The target is a chromosome partitioning ATPase-like protein from the archaeal family Methanosarcinaceae, or possibly one domain of it. The site is a mostly helical surface where hydrophobic side chains lie among polar and charged ones.

Target sequence: MSFTLAVHSSKGGTGKTSIAINLAGAYASEGYNVCLLDFDFKAPSFTNFFKIKPRYWINDVLHDRCSIKDAVNDISNDFETSGHLYVGLTDPDIESIREISSKDRDWQSKALRYLIRAKKELIDSGIDIVILDTSPGIDYESINAVATSDYIAVVVKQNYTCIKSTEQVIDGIYNILHKNCAIIENMCHDGYLYPKNSKNQNTPVIESIPCMCDITAKTDNDLIVFSEPDHVFSRAMYKISQNIIQSS

The starting design, a 92-residue minibinder: GYEEEEEAIEAAEELIEMLENYDTDRRRIRRLMRIIVKYILENPGENADLFLDLMFLMFKYYNSPDFDDDDRQELIDMLREFIRRVRRRMRR

Predicted starting complex, target first:
Amino acid sequence: MSFTLAVHSSKGGTGKTSIAINLAGAYASEGYNVCLLDFDFKAPSFTNFFKIKPRYWINDVLHDRCSIKDAVNDISNDFETSGHLYVGLTDPDIESIREISSKDRDWQSKALRYLIRAKKELIDSGIDIVILDTSPGIDYESINAVATSDYIAVVVKQNYTCIKSTEQVIDGIYNILHKNCAIIENMCHDGYLYPKNSKNQNTPVIESIPCMCDITAKTDNDLIVFSEPDHVFSRAMYKISQNIIQSS
Amino acid sequence: GYEEEEEAIEAAEELIEMLENYDTDRRRIRRLMRIIVKYILENPGENADLFLDLMFLMFKYYNSPDFDDDDRQELIDMLREFIRRVRRRMRR
């Protein structure tokens, strides 16, 4: 069984990347062979989370300079896990960010074909779960990532603007592409009354994660599911991982 | 034969007709677009360049009060080009 998950958001600043990384860790700890890819080309951050000097970047895959297998790095030995965890990094250099950001739709259409090929190569090599940490919003890159995914976990910060923009993305992107999707509410404040689901009755909220200052401050590496497996955040990651597998 | 191609062409032809007649059945428009997009993603070859343009126009259609007759005509033109490409493939 193989499965591609896009972790997406309509806005930046939702904690999307921490959720993507820790879901990858949760699946690996559950015995899956997992490949986590940095697809946030405008604000690549995996070099901040993982101490890797990659030979090839995801940028190189999208320029057809290498296969996806050349661009992923086995980090399983850094953790006590029964599965495997691979990570692909996007080049954080400012010239590389500008170069990708300047690409037009014709280039991005070729990138879609390379992504479809990359997904097949990972599956054929024995990867069980591919996780794409996507660009926020509705740019070419995020649409390509959503299009090639089997399931969308959309991360929503509980404020009015983020809830409304998420409804637009569900209606205008996920529903057109006929994607299974679920909402993860993050940075939730107890005691606030937010509209939970005004237009998207058919899109389940599968977890609500409380706002937690202690998670954000202190680790160079945000694989909290391994370092603090009993933390409320880690428990949420395991609940989300099981829900998505059962729903897919 | 060509069941997937014929289904995609029929969906695109029906969507063009709905757009030309200003038919506002948004659920039906979405269903037709799903057929077209599914075909493109399963057969990306030459059609991949149409995918992103179609998705942005559909996003604007569903979410923007600024969707106008120029946008409508652009969508129609892209659907006609899609039909031409699929028919060319069927002749090969």
């Amino acid at each position: 069984m193989s499965f591609t998950l896009a972790v997406h958001s309509s806005k930046g600043g939702t904690g999307k990347t921490s959720i993507a990384i820790n879901l990858a860790g949760a699946y690996a700890s559950e015995g899956y062979n997992v490949c986590l890819l940095d697809f946030d080309f405008k604000a690549p951050s995996f070099t901040n989370f993982f101490k890797i000097k990659p030979r090839y970047w995801i940028n190189d895959v999208l320029h057809d300079r290498c296969s996806i297998k050349d661009a992923v790095n086995d980090i399983s030995n850094d953790f006590e896990t029964s599965g495997h965890l691979y990570v692909g990094l996007t080049d954080p250099d400012i010239e590389s960010i500008r170069e990708i950001s300047s690409k037009d739709r014709d280039w991005q259409s070729k990138a879609l074909r390379y992504l479809i090929r990359a997904k097949k190569e990972l599956i054929d090599s024995g990867i069980d779960i591919v996780i794409l940490d996507t660009s926020p919003g509705i740019d070419y890159e995020s649409i390509n990532a959503v299009a090639t995914s089997d399931y969308i976990a959309v991360v929503v910060k509980q404020n009015y603007t983020c809830i409304k923009s998420t409804e637009q993305v569900i209606d205008g992107i996920y529903n057109i592409l006929h994607k299974n999707c679920a909402i993860i509410e993050n940075m939730c404040h107890d005691g606030y009354l937010y509209p939970k689901n005004s237009k998207n009755q058919n899109t389940p909220v599968i977890e609500s994660i409380p706002c937690m200052c202690d998670i954000t401050a202190k680790t160079d590496n945000d694989l909290i599911v391994f370092s603090e497996p009993d933390h409320v955040f880690s428990r949420a990651m395991y609940k989300i991982s099981q829900n998505i597998i059962q729903s897919s | 034969g060509y069941e997937e191609e014929e289904e995609a062409i029929e969906a695109a032809e029906e969507l063009i007709e709905m757009l030309e007649n200003y038919d506002t059945d948004r659920r039906r428009i979405r269903r037709l677009m799903r057929i077209i997009v599914k075909y493109i993603l399963e057969n990306p070859g030459e059609n991949a360049d149409l995918f992103l343009d179609l998705m942005f126009l559909m996003f604007k259609y569903y979410n923007s009060p600024d969707f106008d007759d120029d946008d409508r005509q652009e969508l129609i033109d892209m659907l006609r080009e899609f039909i031409r490409r699929v028919r060319r493939r069927m002749r090969r």

The binder meets the site mainly through its second and third helices. Residues numbered above 100 here belong to the target, and the rest to the binder. Every structure and effect on binding is a computed estimate, not a measurement. Each trial mutates the parent, meaning the best design so far.

The first trial is Arg30His/Leu52Phe. Arg30 rests on the target's Asn175 and Ile176, and Leu52 on Gln108, Tyr140 and Ile143. Predicted binding deteriorates. His30 loses Ile176, and although Phe52 reaches more of the target, Arg34 loses its hydrogen bond to the Asn175 backbone. The larger ring may disturb the fit, but either mutation could be responsible.

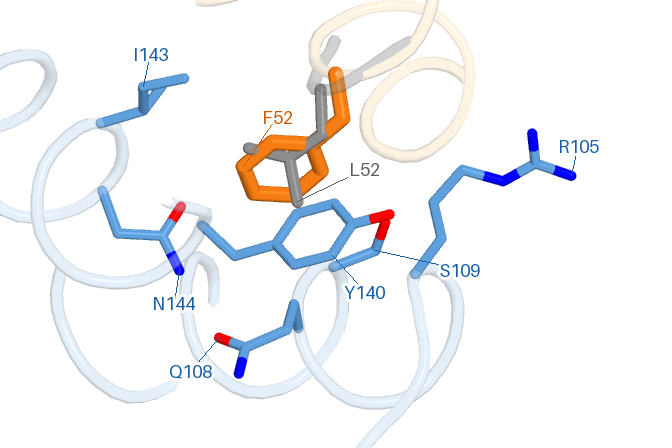
Leu52Phe near Gln108, Tyr140 and Ile143, with the old side chain gray, the new one orange and target residues blue. Each close-up shows one of several predicted models, with close polar atoms joined by dashes; the text follows the consensus of the predictions, so the two can differ.

In Asp49Leu/Met55Ser, Asp49 starts near the like-charged Asp106, while Met55 lies against Ile143, Ile173, Ile176 and Leu177. The pair is predicted to be worse than the parent. Leu49 removes the repulsion, but Ser55 keeps only Ile143, and the lost hydrophobic packing probably outweighs any relief.

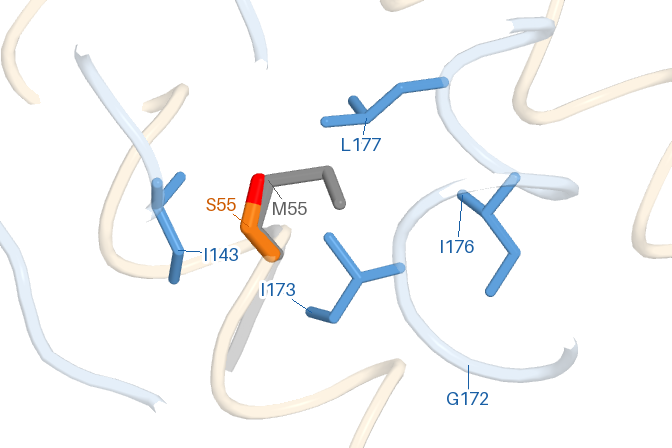
Met55Ser with Ile143, Ile173, Ile176 and Leu177.

Lys60Tyr replaces a residue with no steady target contact. The target is expected to be bound less well. Tyr60 makes no steady contact either, and although Arg34 and Phe56 lose interactions, the cause is unclear.

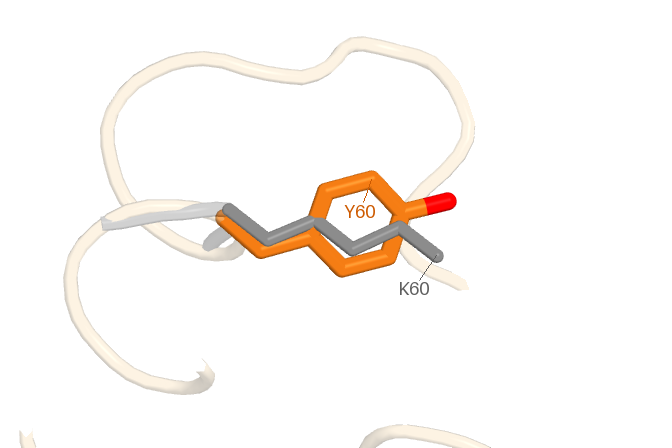
Lys60Tyr, with no target residue close enough to draw.

Asn63Tyr changes a residue that touches Gln168 and hydrogen-bonds to its backbone. The modelled binder may well hold the target less avidly. Tyr63 lies against Gln168 and Gly172 without that bond, and its bulk may explain why Arg30 and Met33 lose contacts.

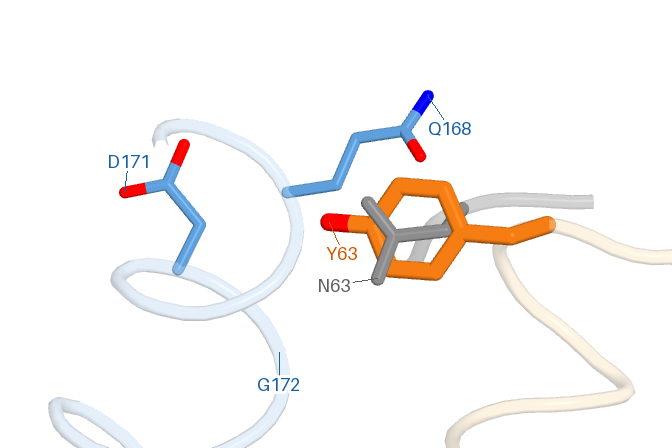
Asn63Tyr beside Gln168, Asp171 and Gly172.

Gly45Gln/Asp53Tyr alters a loop glycine whose backbone bonds to Arg113 and an aspartate that forms a salt bridge with Arg105. Predicted binding remains comparable. Gln45 only grazes Arg113, and Tyr53 leans on Arg105. Either the lost bonds matter little or other changes offset them.

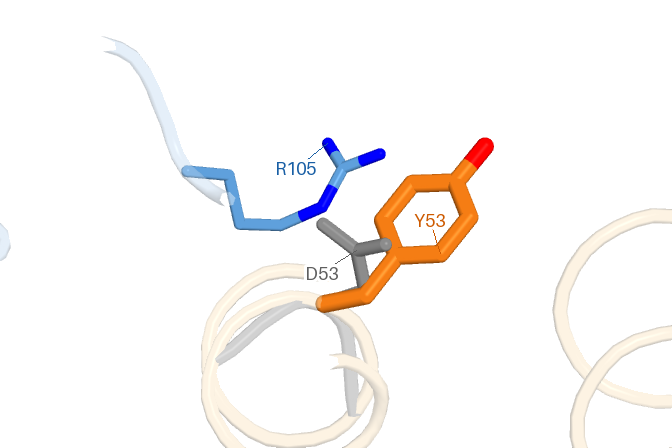
Asp53Tyr next to Arg105.

Asn63Ser revisits the asparagine bonded to the Gln168 backbone. It is computed to be equivalent to the parent. Ser63 still touches Gln168 and bonds to it through its own backbone, so a small residue seems adequate in this pose.

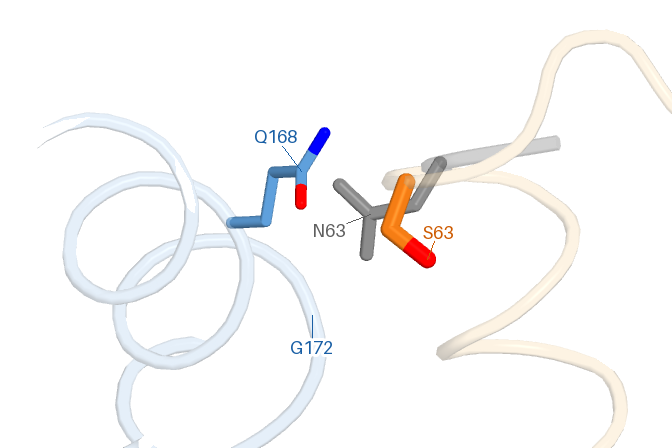
Asn63Ser with Gln168 and Gly172.

Phe59Gln removes a ring that contacts Ile138, Gln168, Gly172 and Ile173. The target should be bound about as well, according to the prediction. Gln59 retains Ile138 and Gly172, which suggests that the ring is dispensable here.

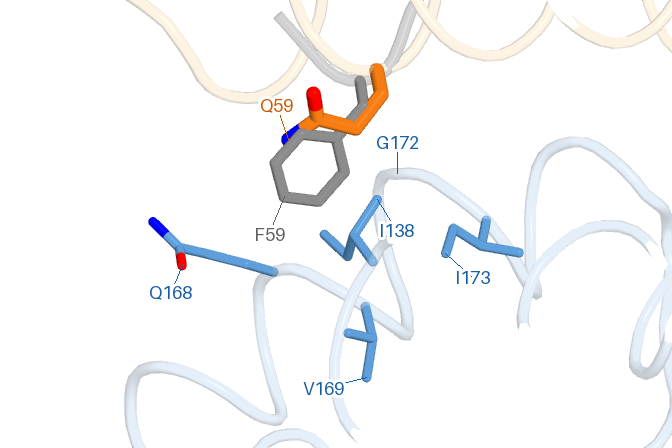
Phe59Gln among Ile138, Gln168, Gly172 and Ile173.

Asp53Ser changes the salt-bridge partner of Arg105, this time on its own. The binder is predicted to hold the target far more avidly, and this becomes the parent. Ser53 hydrogen-bonds to Arg105 and Asp106, and its backbone bonds to Arg105 and Ser109. The whole pose shifts, bringing Arg30 against Asp171 and giving Arg34 an extra bond to His178.

A small, neutral hydroxyl can probably settle beside Asp106, where aspartate would be repelled and tyrosine may be too large. A salt bridge can look attractive while its charge suits the wider neighborhood poorly.

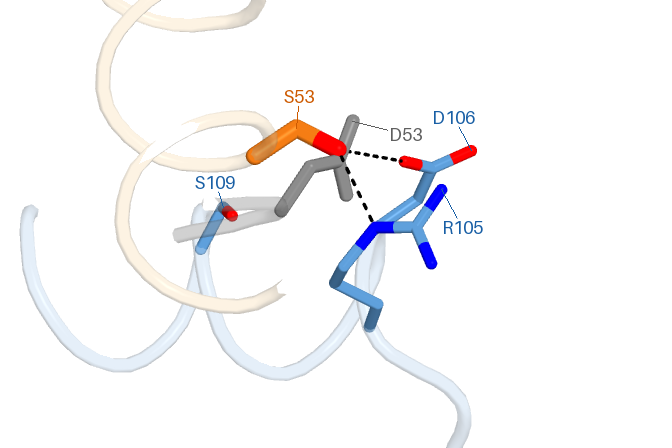
Asp53Ser with Arg105, Asp106 and Ser109, the old binder laid onto the new pose.

Arg34Phe replaces a side chain that hydrogen-bonds to Asn175 and His178 and lies along Ile176. Predicted binding deteriorates sharply. Phe34 touches Leu177 and His178 but makes no hydrogen bonds, the pose moves, and Arg30 leaves Asp171. The arginine's polar network likely anchors this end of the interface.

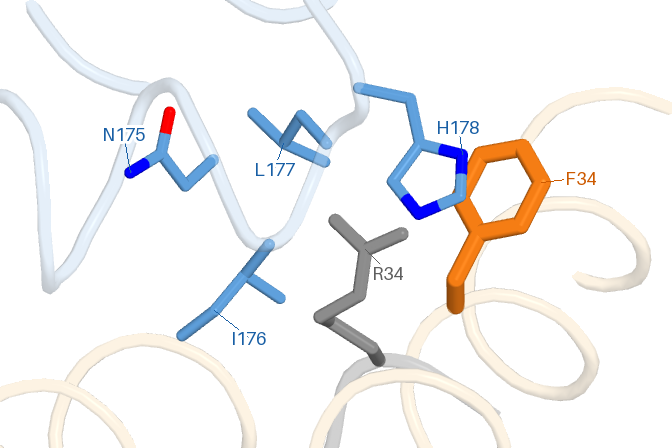
Arg34Phe beside Asn175, Ile176, Leu177 and His178.

In Pro44Tyr/Phe56Tyr, Pro44 has no steady contact in the current pose, while Phe56 sits among Arg105, Gln108, Ser109, Tyr140 and Ile143. The pair is predicted to be better, and both mutations join Ser53 in the parent. Tyr44 rests against Arg113. Tyr56 keeps the ring's contacts and adds hydrogen bonds to Asn144 and the Gln108 backbone, although Ser53 loses its backbone bonds. Tyrosine plausibly suits a hydrophobic spot with polar partners in reach, but the credit cannot be divided between the mutations.

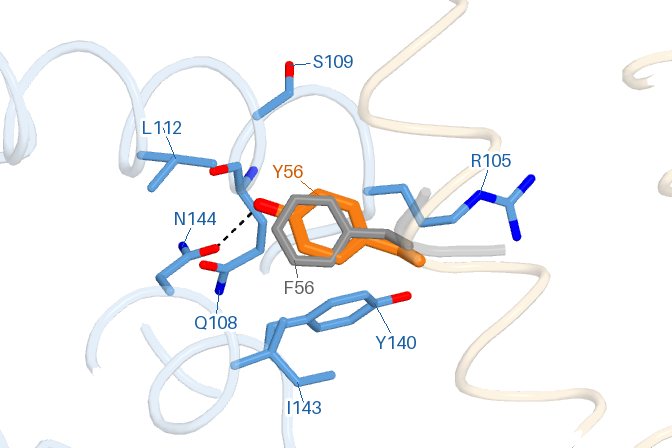
Phe56Tyr surrounded by Arg105, Gln108, Ser109, Tyr140, Ile143 and Asn144.

Arg30His now comes alone. In this parent, Arg30 forms a salt bridge with Asp171, bonds to Asn175 and touches Ile176. The target is expected to be bound just as well. His30 hydrogen-bonds to Asp171 and keeps Ile176, and Tyr62 also bonds to Asp171, perhaps making up for the salt bridge.

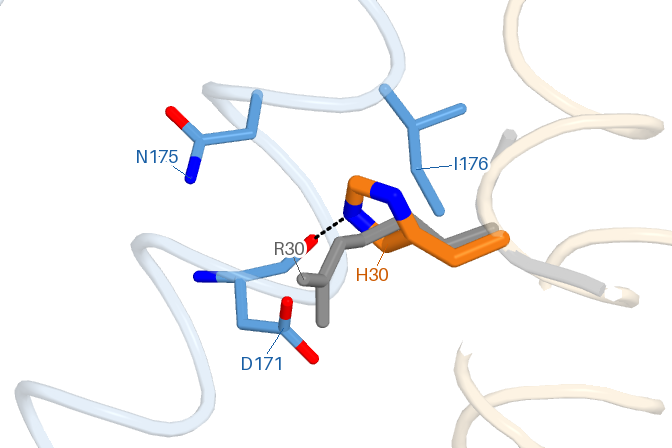
Arg30His with Asp171, Asn175 and Ile176.

Glu74Ala removes a salt bridge from the binder's fourth helix to Arg105. The modelled binder may well bind just as before. Ala74 makes no steady contact, so the bridge apparently adds little, as is common for charge pairs exposed to water.

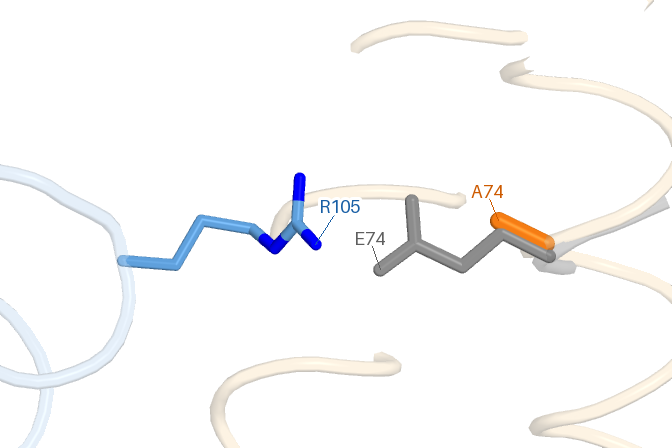
Glu74Ala near Arg105.

Phe59Ile changes a ring that now lies on Ile143, Gly172, Ile176 and Leu177. Predicted binding stays comparable. Ile59 keeps the hydrophobic partners, and Val37 and Met55 gain contact with Leu177. A smaller side chain seems sufficient to cover this patch.

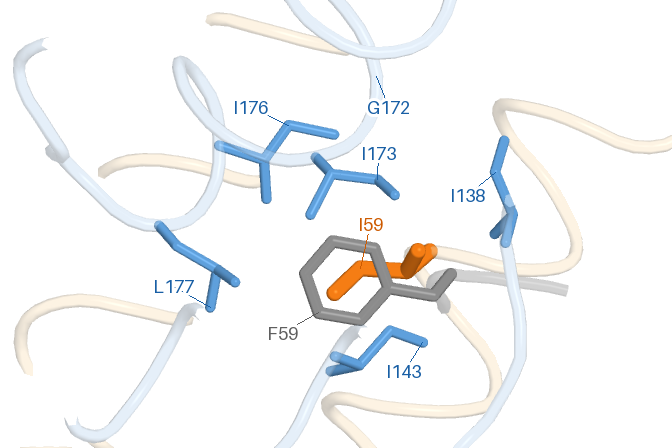
Phe59Ile among Ile143, Gly172, Ile176 and Leu177.

In Ala48Gly/Asn63Asp, Ala48 starts against Arg113, while Asn63 touches Ile138 and Gly172 and bonds to the Gly172 backbone. The result is computed to be worse than the parent. Gly48 hardly reaches Arg113, Asp63 keeps only Ile138, and Arg30 loses Asn175. Glycine may loosen the helix, and aspartate cannot donate a side-chain hydrogen bond as asparagine does, so either could contribute.

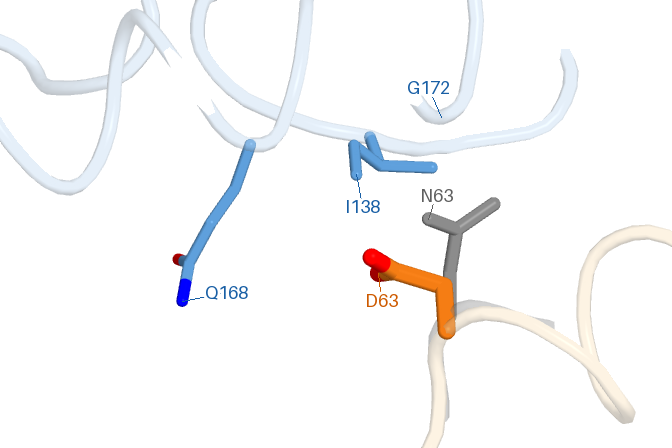
Asn63Asp with Ile138, Gln168 and Gly172.

Lys38Phe/Asn63Ser changes a lysine resting on His178 and the same asparagine bonded to Gly172. The target is predicted to be bound less well. Phe38 still touches His178, but Ser63 loses Gly172, and Arg30 again loses Asn175. Serine was tolerated in the earlier pose, so the Gly172 bond may be a need specific to this one, though Phe38 could also be the cause.

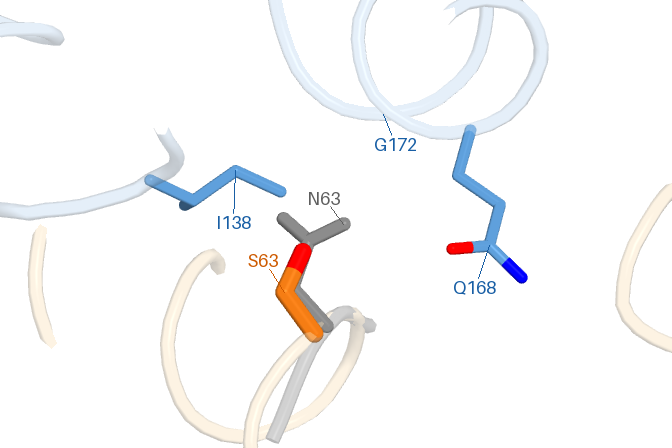
Asn63Ser beside Ile138, Gln168 and Gly172 in trial 15.

Arg30Ile replaces the arginine that bonds to Asp171 and Asn175. The binder is expected to hold the target much as before. Ile30 makes no polar bonds yet still touches Asp171, Asn175 and Ile176, suggesting that covering this surface matters more than charge.

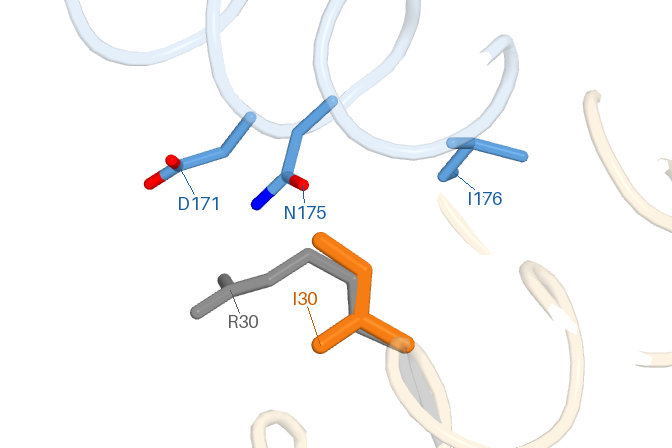
Arg30Ile against Asp171, Asn175 and Ile176.

Arg30Gln/Val37Ile changes that arginine along with a valine that sits on Ile176. Predicted binding is again comparable. Gln30 bonds to Asn175 and the Asp171 backbone, while Ile37 only brushes Ile176 and Leu177. Position 30 appears to have several workable options, and the extra carbon at 37 finds no firm contact.

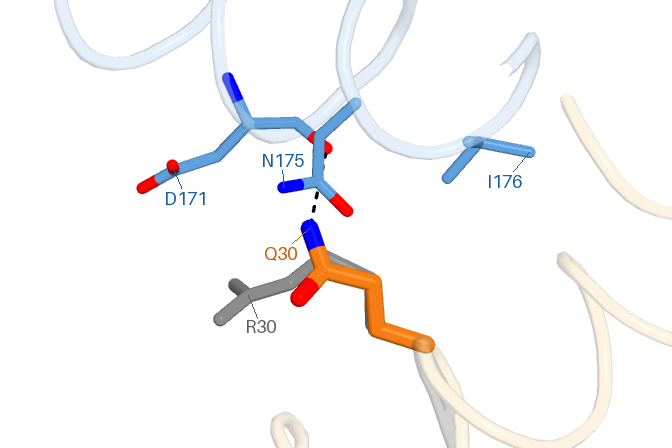
Arg30Gln with Asp171, Asn175 and Ile176.

Arg34Gln shortens and neutralizes the side chain bonded to Asn175 and His178. It is predicted to be far worse than the parent. Gln34 keeps the bond to the Asn175 backbone but loses those to His178, the pose shifts, and Arg30 and Lys38 lose contacts. Polarity alone seems insufficient: as with phenylalanine, what is missing is probably arginine's ability to bond to both partners at once.

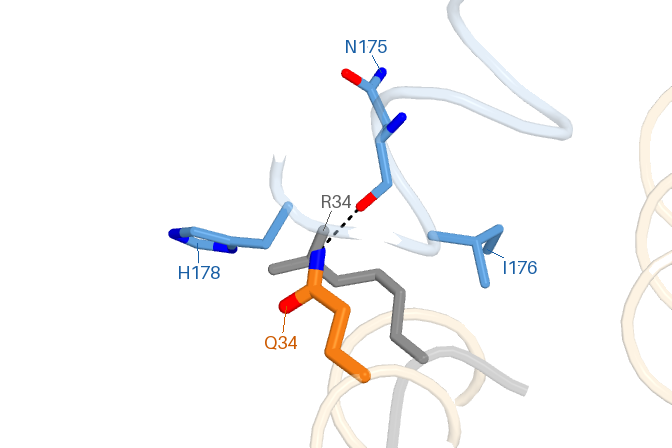
Arg34Gln beside Asn175, Ile176 and His178.

The best design overall is Pro44Tyr/Asp53Ser/Phe56Tyr. It is predicted to bind far better than the starting design, with a confidently modelled interface.

Final sequence: GYEEEEEAIEAAEELIEMLENYDTDRRRIRRLMRIIVKYILENYGENADLFLSLMYLMFKYYNSPDFDDDDRQELIDMLREFIRRVRRRMRR

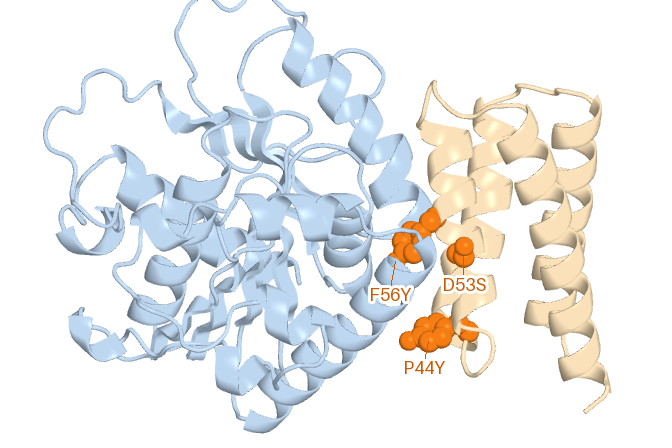
The final complex, with the target pale blue, the binder pale orange and side chains that differ from the start as orange spheres.

Against this target, the predictions favor arginine at binder position 34, bonding to Asn175 and His178, and a small, neutral serine at 53, beside Arg105 and Asp106. They also favor tyrosines at 44 and 56, tested only together, one against Arg113 and the other reaching from Tyr140 and Ile143 to Gln108 and Asn144. Asparagine at 63, bonded to the Gly172 backbone, looks worth keeping.

There is more freedom at 30, where histidine, isoleucine and glutamine are tolerated in the final pose, at 59, where isoleucine covers the hydrophobic patch, and at 74, whose salt bridge seems optional. The predictions argue against replacing Arg34, keeping an acid at 53, or placing tyrosine at 60 or 63. With less certainty, because the mutations came in pairs, they also discourage shrinking Met55, putting glycine at 48, and adding phenylalanine at 38 or 52.